Interviewer: The target is a Gp37 family protein from Desulfovibrionaceae, possibly one domain of it: MATTNEILAAVRERLATLPLAAELWPEHHEKYRLNHPLGAALVGYAGARFGDAKDVGICIQERDMVIPVILCFRQLNGPNGAIDMLDRVRTLLLGFAPPDCDKILLQAEKFAGEEDRVWWYQLDVACRTMAVEDAEEEDGPVLTHLNYEEQPL

The starting design is a 64-residue minibinder: MSEEELERVLAFLREMLAFFEEQGDAKSAAYARLLILMYEVGNAEGATPQFEAFVKEYERKKRQ

Structure prediction before any mutation:
């Protein structure tokens, strides 16, 4: 199963197709400075909820991740402004499937403020994947997914 | 964390958010919203150390 970092990197890479700086959320938010001439999309990770265990011979749970995407742009209105880019980011992410994930769904979008003529928006997206027991290191049990026996792909 | 503790933390985070919005500090406001989201999705364990550090930053900035 893909790691959290791999999933977040896939979201960042998808956003990097737009004319913006696509980055992960900065470790020290107070030191962040927008360097791109238009703006940036910052990919965070809020956490996940886990579903009930799938009792199929190994431990498997649904994992519902919440991924906030913070947008900051030097213009509010017009082409390449925050509102235009929010529309484009929403279109780019809705239905995108990161590695080992179901298609992304949208949760919320909101105006997040203005600072020194930089306009901030936040788009929260949901991404479902699986948490699977690591059984590969032992002789014996085979890996299974959702009542499937081990099979060639 | 108890439901009462969670409500107290969320109320304080919303107070901090309002402060940063009034100051025009969009980066700190975004961070406050991120922490609120973490608590709302049930990630109090991940959020609480960050919240405690952020409270110290807030109190320092409020005194300026």

Where do they meet?

Designer: Mainly the binder's second helix lies against the target's strands, including A46, V66, P68 and W120, with the target's W25 and H29 alongside. No binding has been measured; every structure and effect here is a computer prediction.

Interviewer: What does M38K do to the binder?

Designer: Predicted binding is unchanged. Lysine rests against the target's A46 as methionine does, perhaps because its stem is also hydrocarbon. The starting design remains the parent.

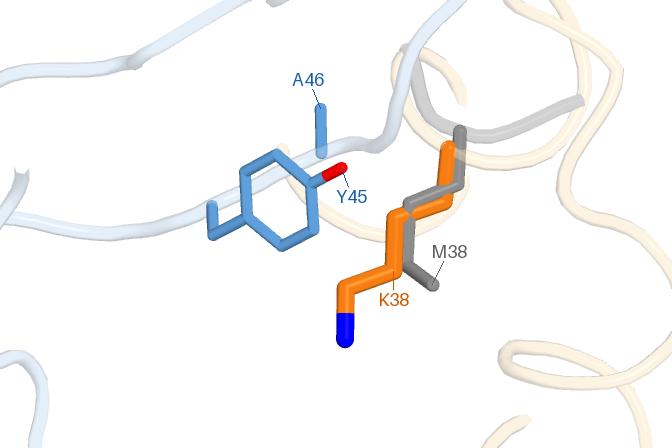
M38K by target Y45 and A46, with the old side chain gray, the new one orange and target residues blue. Only one of the repeated predictions is pictured each time, with dashes for its possible hydrogen bonds; the discussion ignores those that don't recur across predictions.

Interviewer: And L37F, next door?

Designer: It is predicted to destabilize the complex. Leucine fits against the target's A46, V66 and P68, whereas the phenylalanine design has no reliable placement. The ring may be too bulky, and leucine stays.

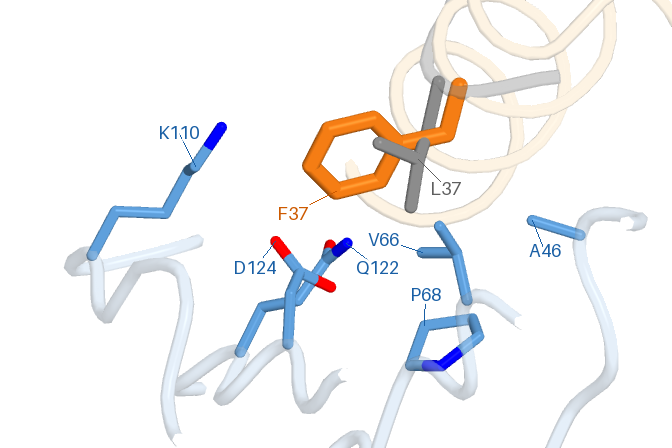
L37F with target A46, V66 and P68.

Interviewer: What about V41E, further along that helix?

Designer: Computed binding goes down. Valine touches the target's A46, G47 and V66, and its backbone hydrogen-bonds to target R49. With glutamate the binding mode becomes uncertain, plausibly because a charge suits this nonpolar patch poorly.

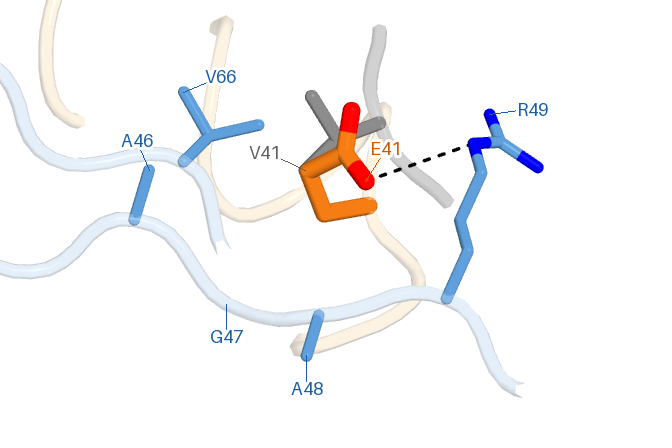
V41E with target A46, G47, R49 and V66.

Interviewer: How does L34F fare?

Designer: Predicted binding holds steady, so the mutation is not kept. Leucine touches the target's W25, and phenylalanine also reaches G44, Y45, A46 and P68. More contact need not mean a better design.

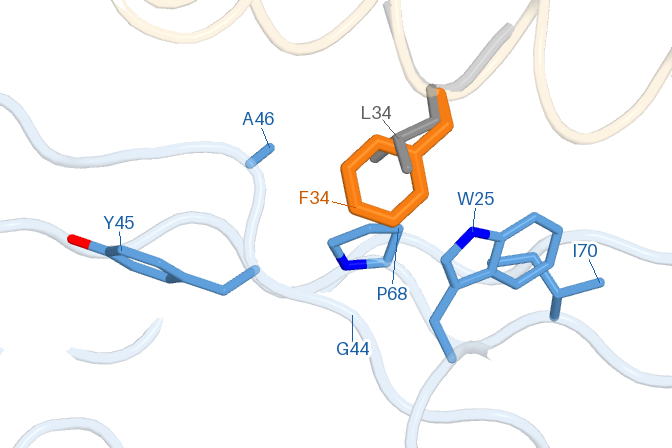
L34F among target W25, Y45, A46 and P68.

Interviewer: And V41I?

Designer: Computed binding stays level. Isoleucine, another branched hydrophobe, reproduces valine's packing and its backbone bond to target R49. The parent keeps valine.

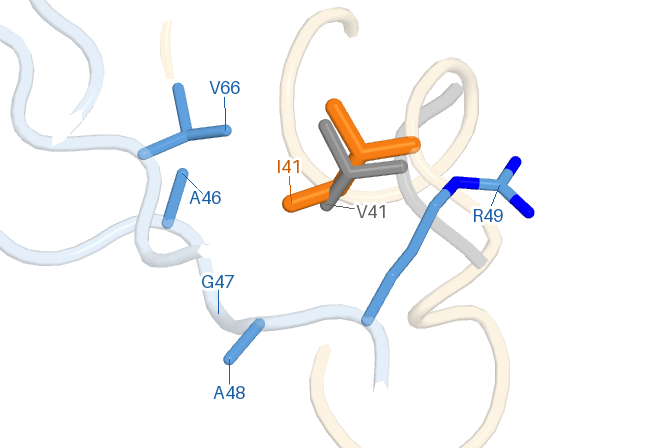
V41I with target G47, R49 and V66.

Interviewer: What happens with F54P, in the third helix?

Designer: Predicted binding is reduced. Phenylalanine leans on the target's H29, and the proline design yields no dependable arrangement. Proline removes the ring and tends to break helices, so either could be responsible.

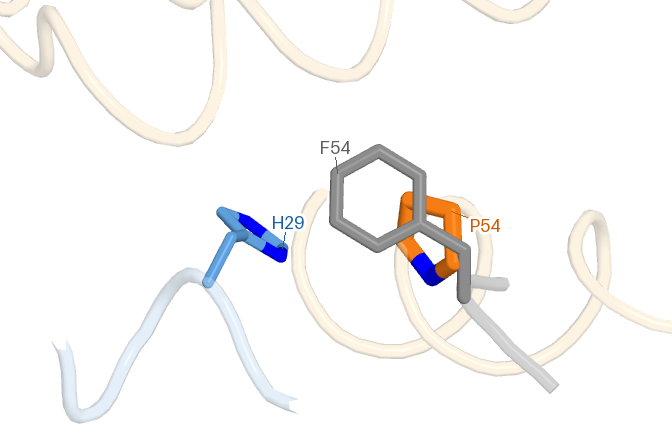
F54P beside target H29.

Interviewer: Back in the second helix, what of K27A?

Designer: Computed binding is about the same. Lysine packs against the target's Y32 and W120 and hydrogen-bonds to Y32 and E115, while alanine only grazes the surface. New contacts may compensate: binder A30 meets target W120, and binder E57 bonds to target H29. The parent is still the starting design.

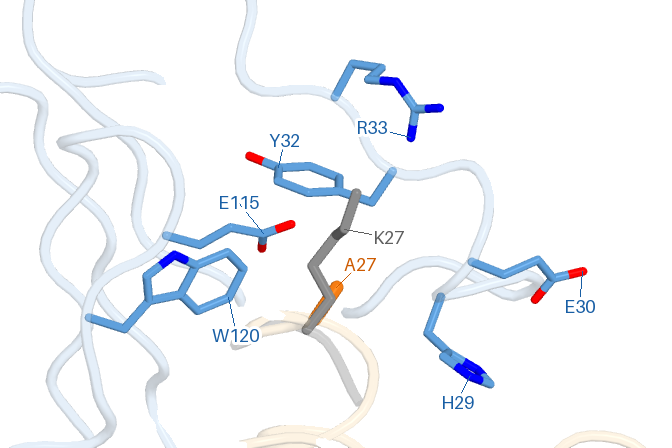
K27A with target Y32, E115 and W120.

Interviewer: And A26M?

Designer: Computed binding goes up sharply, making this the new parent. Methionine keeps alanine's contact with target W120 and its backbone bond to E115, and also lies along G113, E114 and E115. A long, flexible, nonpolar chain seems to cover surface that alanine cannot reach. The gain comes although binder K27 loses its bond to the backbone of target Y32 and its own backbone bond to E115.

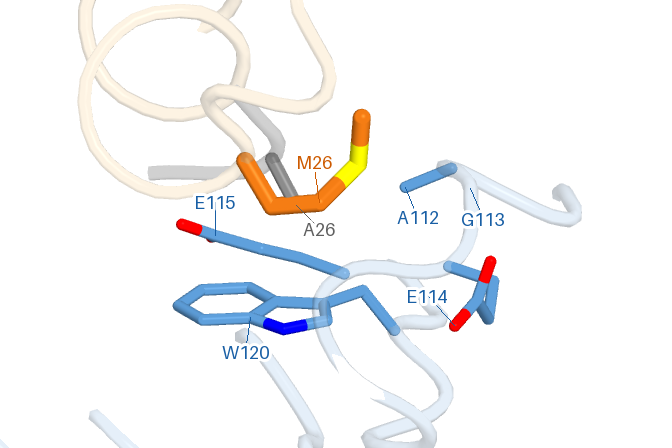
A26M with target G113, E114, E115 and W120.

Interviewer: What does K27Y do on that parent?

Designer: It is predicted to destabilize the complex. Here lysine forms a salt bridge with target E115 and touches H29, E30, Y32 and W120. Tyrosine packs against the target's Y32, R33 and W120 and bonds to the backbone of target L34, but the salt bridge disappears, and the binder's own L34 leaves target A46. Those losses may outweigh the new contacts, so lysine stays.

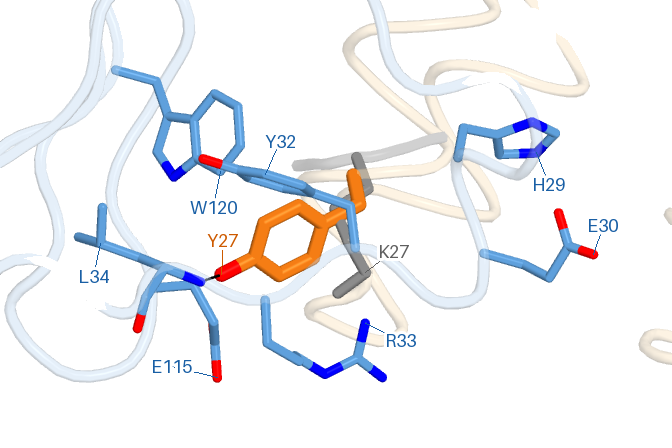
K27Y with target Y32, R33, L34, E115 and W120.

Interviewer: How about L34I in the binder?

Designer: Predicted binding is improved, and this design becomes the parent. Isoleucine retains target W25 and trades A46 for P68 and I70, while binder A30 also gains I70. Since the larger phenylalanine makes no difference on the earlier parent, shape probably matters more than bulk.

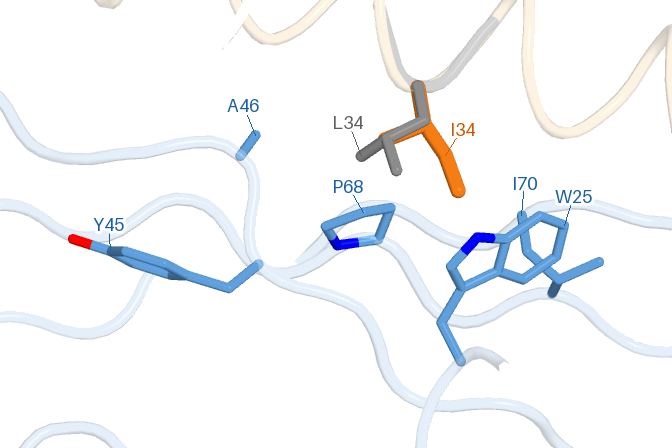
L34I with target W25, A46, P68 and I70.

Interviewer: And the binder's R33V?

Designer: Computed binding falls steeply, so arginine stays. It hydrogen-bonds to the backbone of target A112 and packs against A112 and Q122, while valine touches only Q122. Arginine's reach and bond appear well worth sitting near the positive target K110.

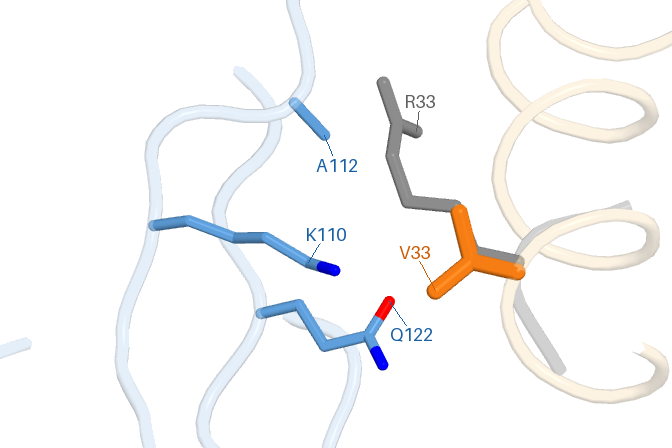
R33V with target K110, A112 and Q122.

Interviewer: What about N43F, in the loop after that helix?

Designer: Predicted binding is reduced, and the mutation is dropped. Asparagine hydrogen-bonds to the backbone of target A46, which a phenyl ring cannot do. The ring spreads over target A46 through R49 and V66, but binder E40 loses its bond to R49 and binder V41 loses V66. It seems to unsettle its neighbors.

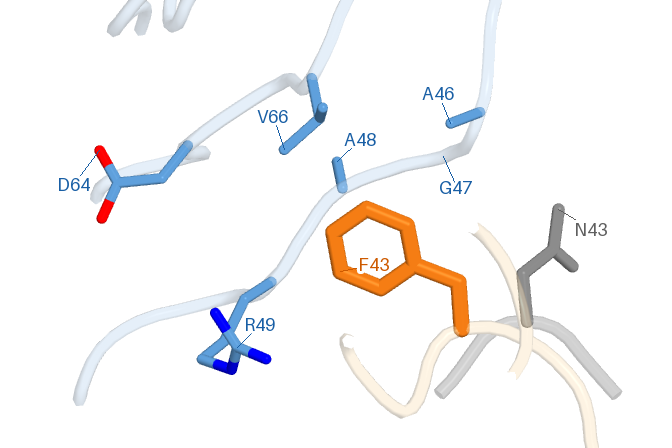
N43F with target A46, G47, A48, R49 and V66.

Interviewer: Does E40Q change anything?

Designer: Computed binding is essentially unaffected, and the parent stands. Both residues bond to target R49 through the binder's backbone, which probably explains why the charge matters little.

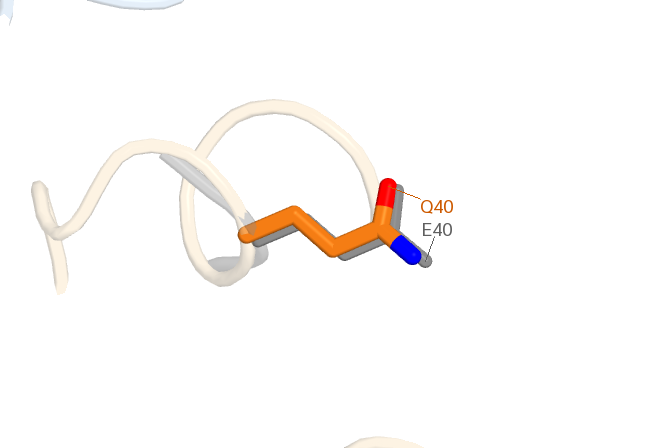
E40Q, with no target residue close enough to be drawn.

Interviewer: And D25N, in the loop before the helix?

Designer: Predicted binding is unchanged, so aspartate stays. Asparagine removes a negative charge near target E115 and hardly touches that residue. Binder E57 gains a bond to target H29, and binder R60 a salt bridge to target E30. The contacts don't explain why this brings no benefit.

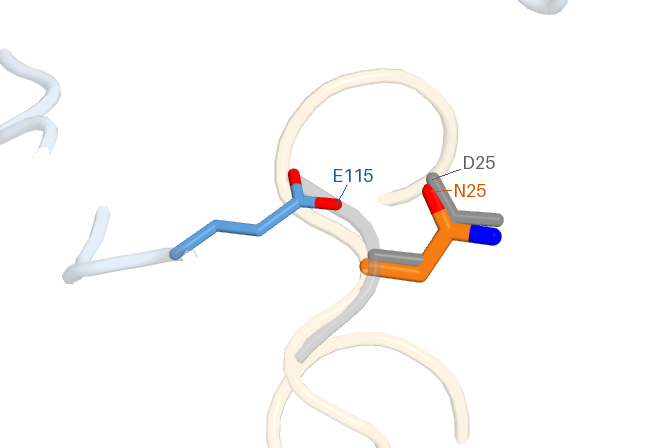
D25N beside target E115.

Interviewer: What comes of Y31Q?

Designer: It is predicted to stabilize the complex and is carried forward. Tyrosine simply packs against the target's W25 and H29; glutamine keeps H29 and hydrogen-bonds to W25. Binder K27 also regains its bond to the backbone of target Y32, and binder E57 bonds to H29. A slimmer polar side chain may let these bonds form together.

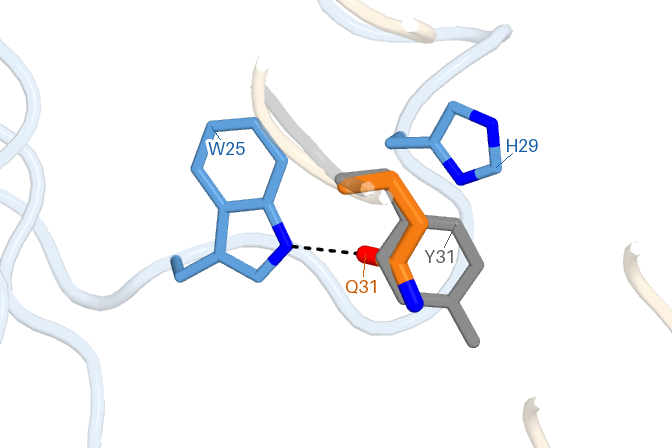
Y31Q with target W25 and H29.

Interviewer: And K27Q on this parent?

Designer: Computed binding goes down, so lysine remains. Glutamine preserves the packing on target H29, Y32 and W120 and the bond to Y32, and it removes a like charge near target R33. The contacts offer no clear reason for the decline. Charge alone is a doubtful explanation, since alanine is tolerated in the starting design.

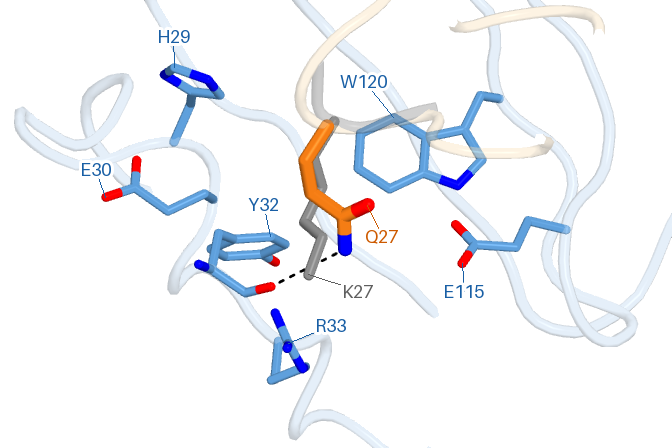
K27Q with target H29, Y32, R33 and W120.

Interviewer: What does M26R do?

Designer: Predicted binding is greatly reduced, and methionine stays. Arginine keeps the contacts with target G113, E114, E115 and W120, even adding a bond to the backbone of E114. I infer that partly burying its charge is costly, as it forms no salt bridge with either glutamate.

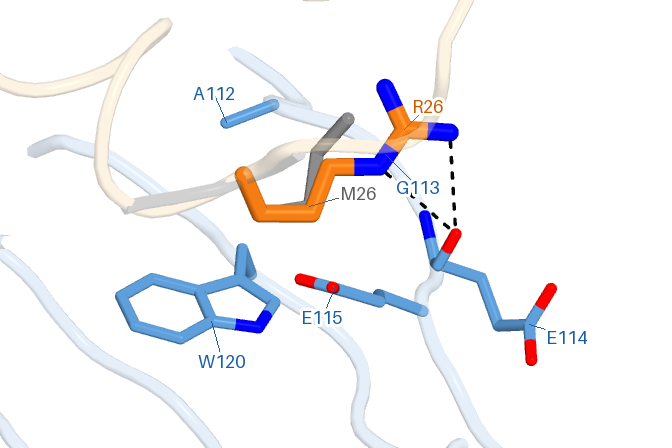
M26R with target G113, E114, E115 and W120.

Interviewer: And E7Q, in the first helix?

Designer: Computed binding shows no real change, and the mutation is not kept. Neither residue has a lasting contact with the target.

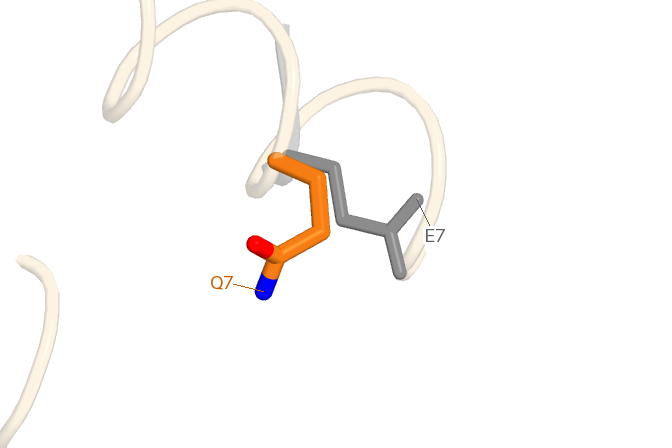
E7Q, with no target residue near enough to be shown.

Interviewer: Which design comes out best overall?

Designer: The one combining A26M, Y31Q and L34I, with a confidently modelled interface and predicted binding far above the start: MSEEELERVLAFLREMLAFFEEQGDMKSAAQARILILMYEVGNAEGATPQFEAFVKEYERKKRQ

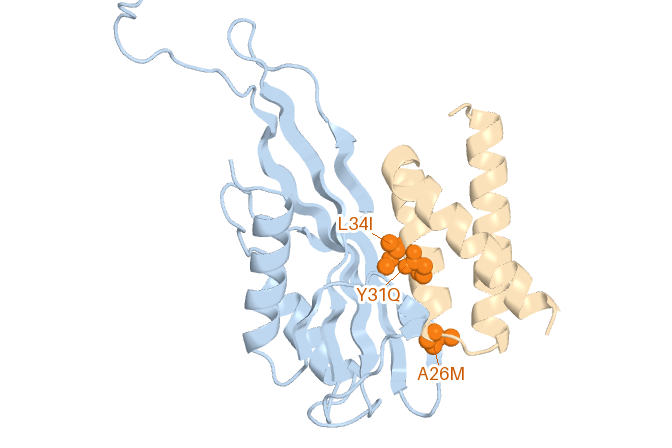
The final complex, with the target pale blue, the binder pale orange and the side chains that differ from the start as orange spheres.

Interviewer: So what does this target want from a binder?

Designer: The predictions favor aliphatic side chains along the second helix: methionine at 26 against target W120 and G113 through E115, isoleucine at 34 against W25, P68 and I70, leucine at 37 against A46, V66 and P68, and valine or isoleucine at 41 near G47 and V66. Around those, they favor polar residues: binder K27 by target Y32, binder Q31 bonding to target W25, binder R33 reaching target A112 and Q122, and binder N43 bonding to the backbone of target A46. Binder positions 7, 25, 38 and 40 tolerate the substitutions tried.

They argue against arginine at 26, glutamate at 41, aromatic rings at 27, 37 or 43, glutamine at 27, valine at 33, and proline replacing the binder's F54 against target H29.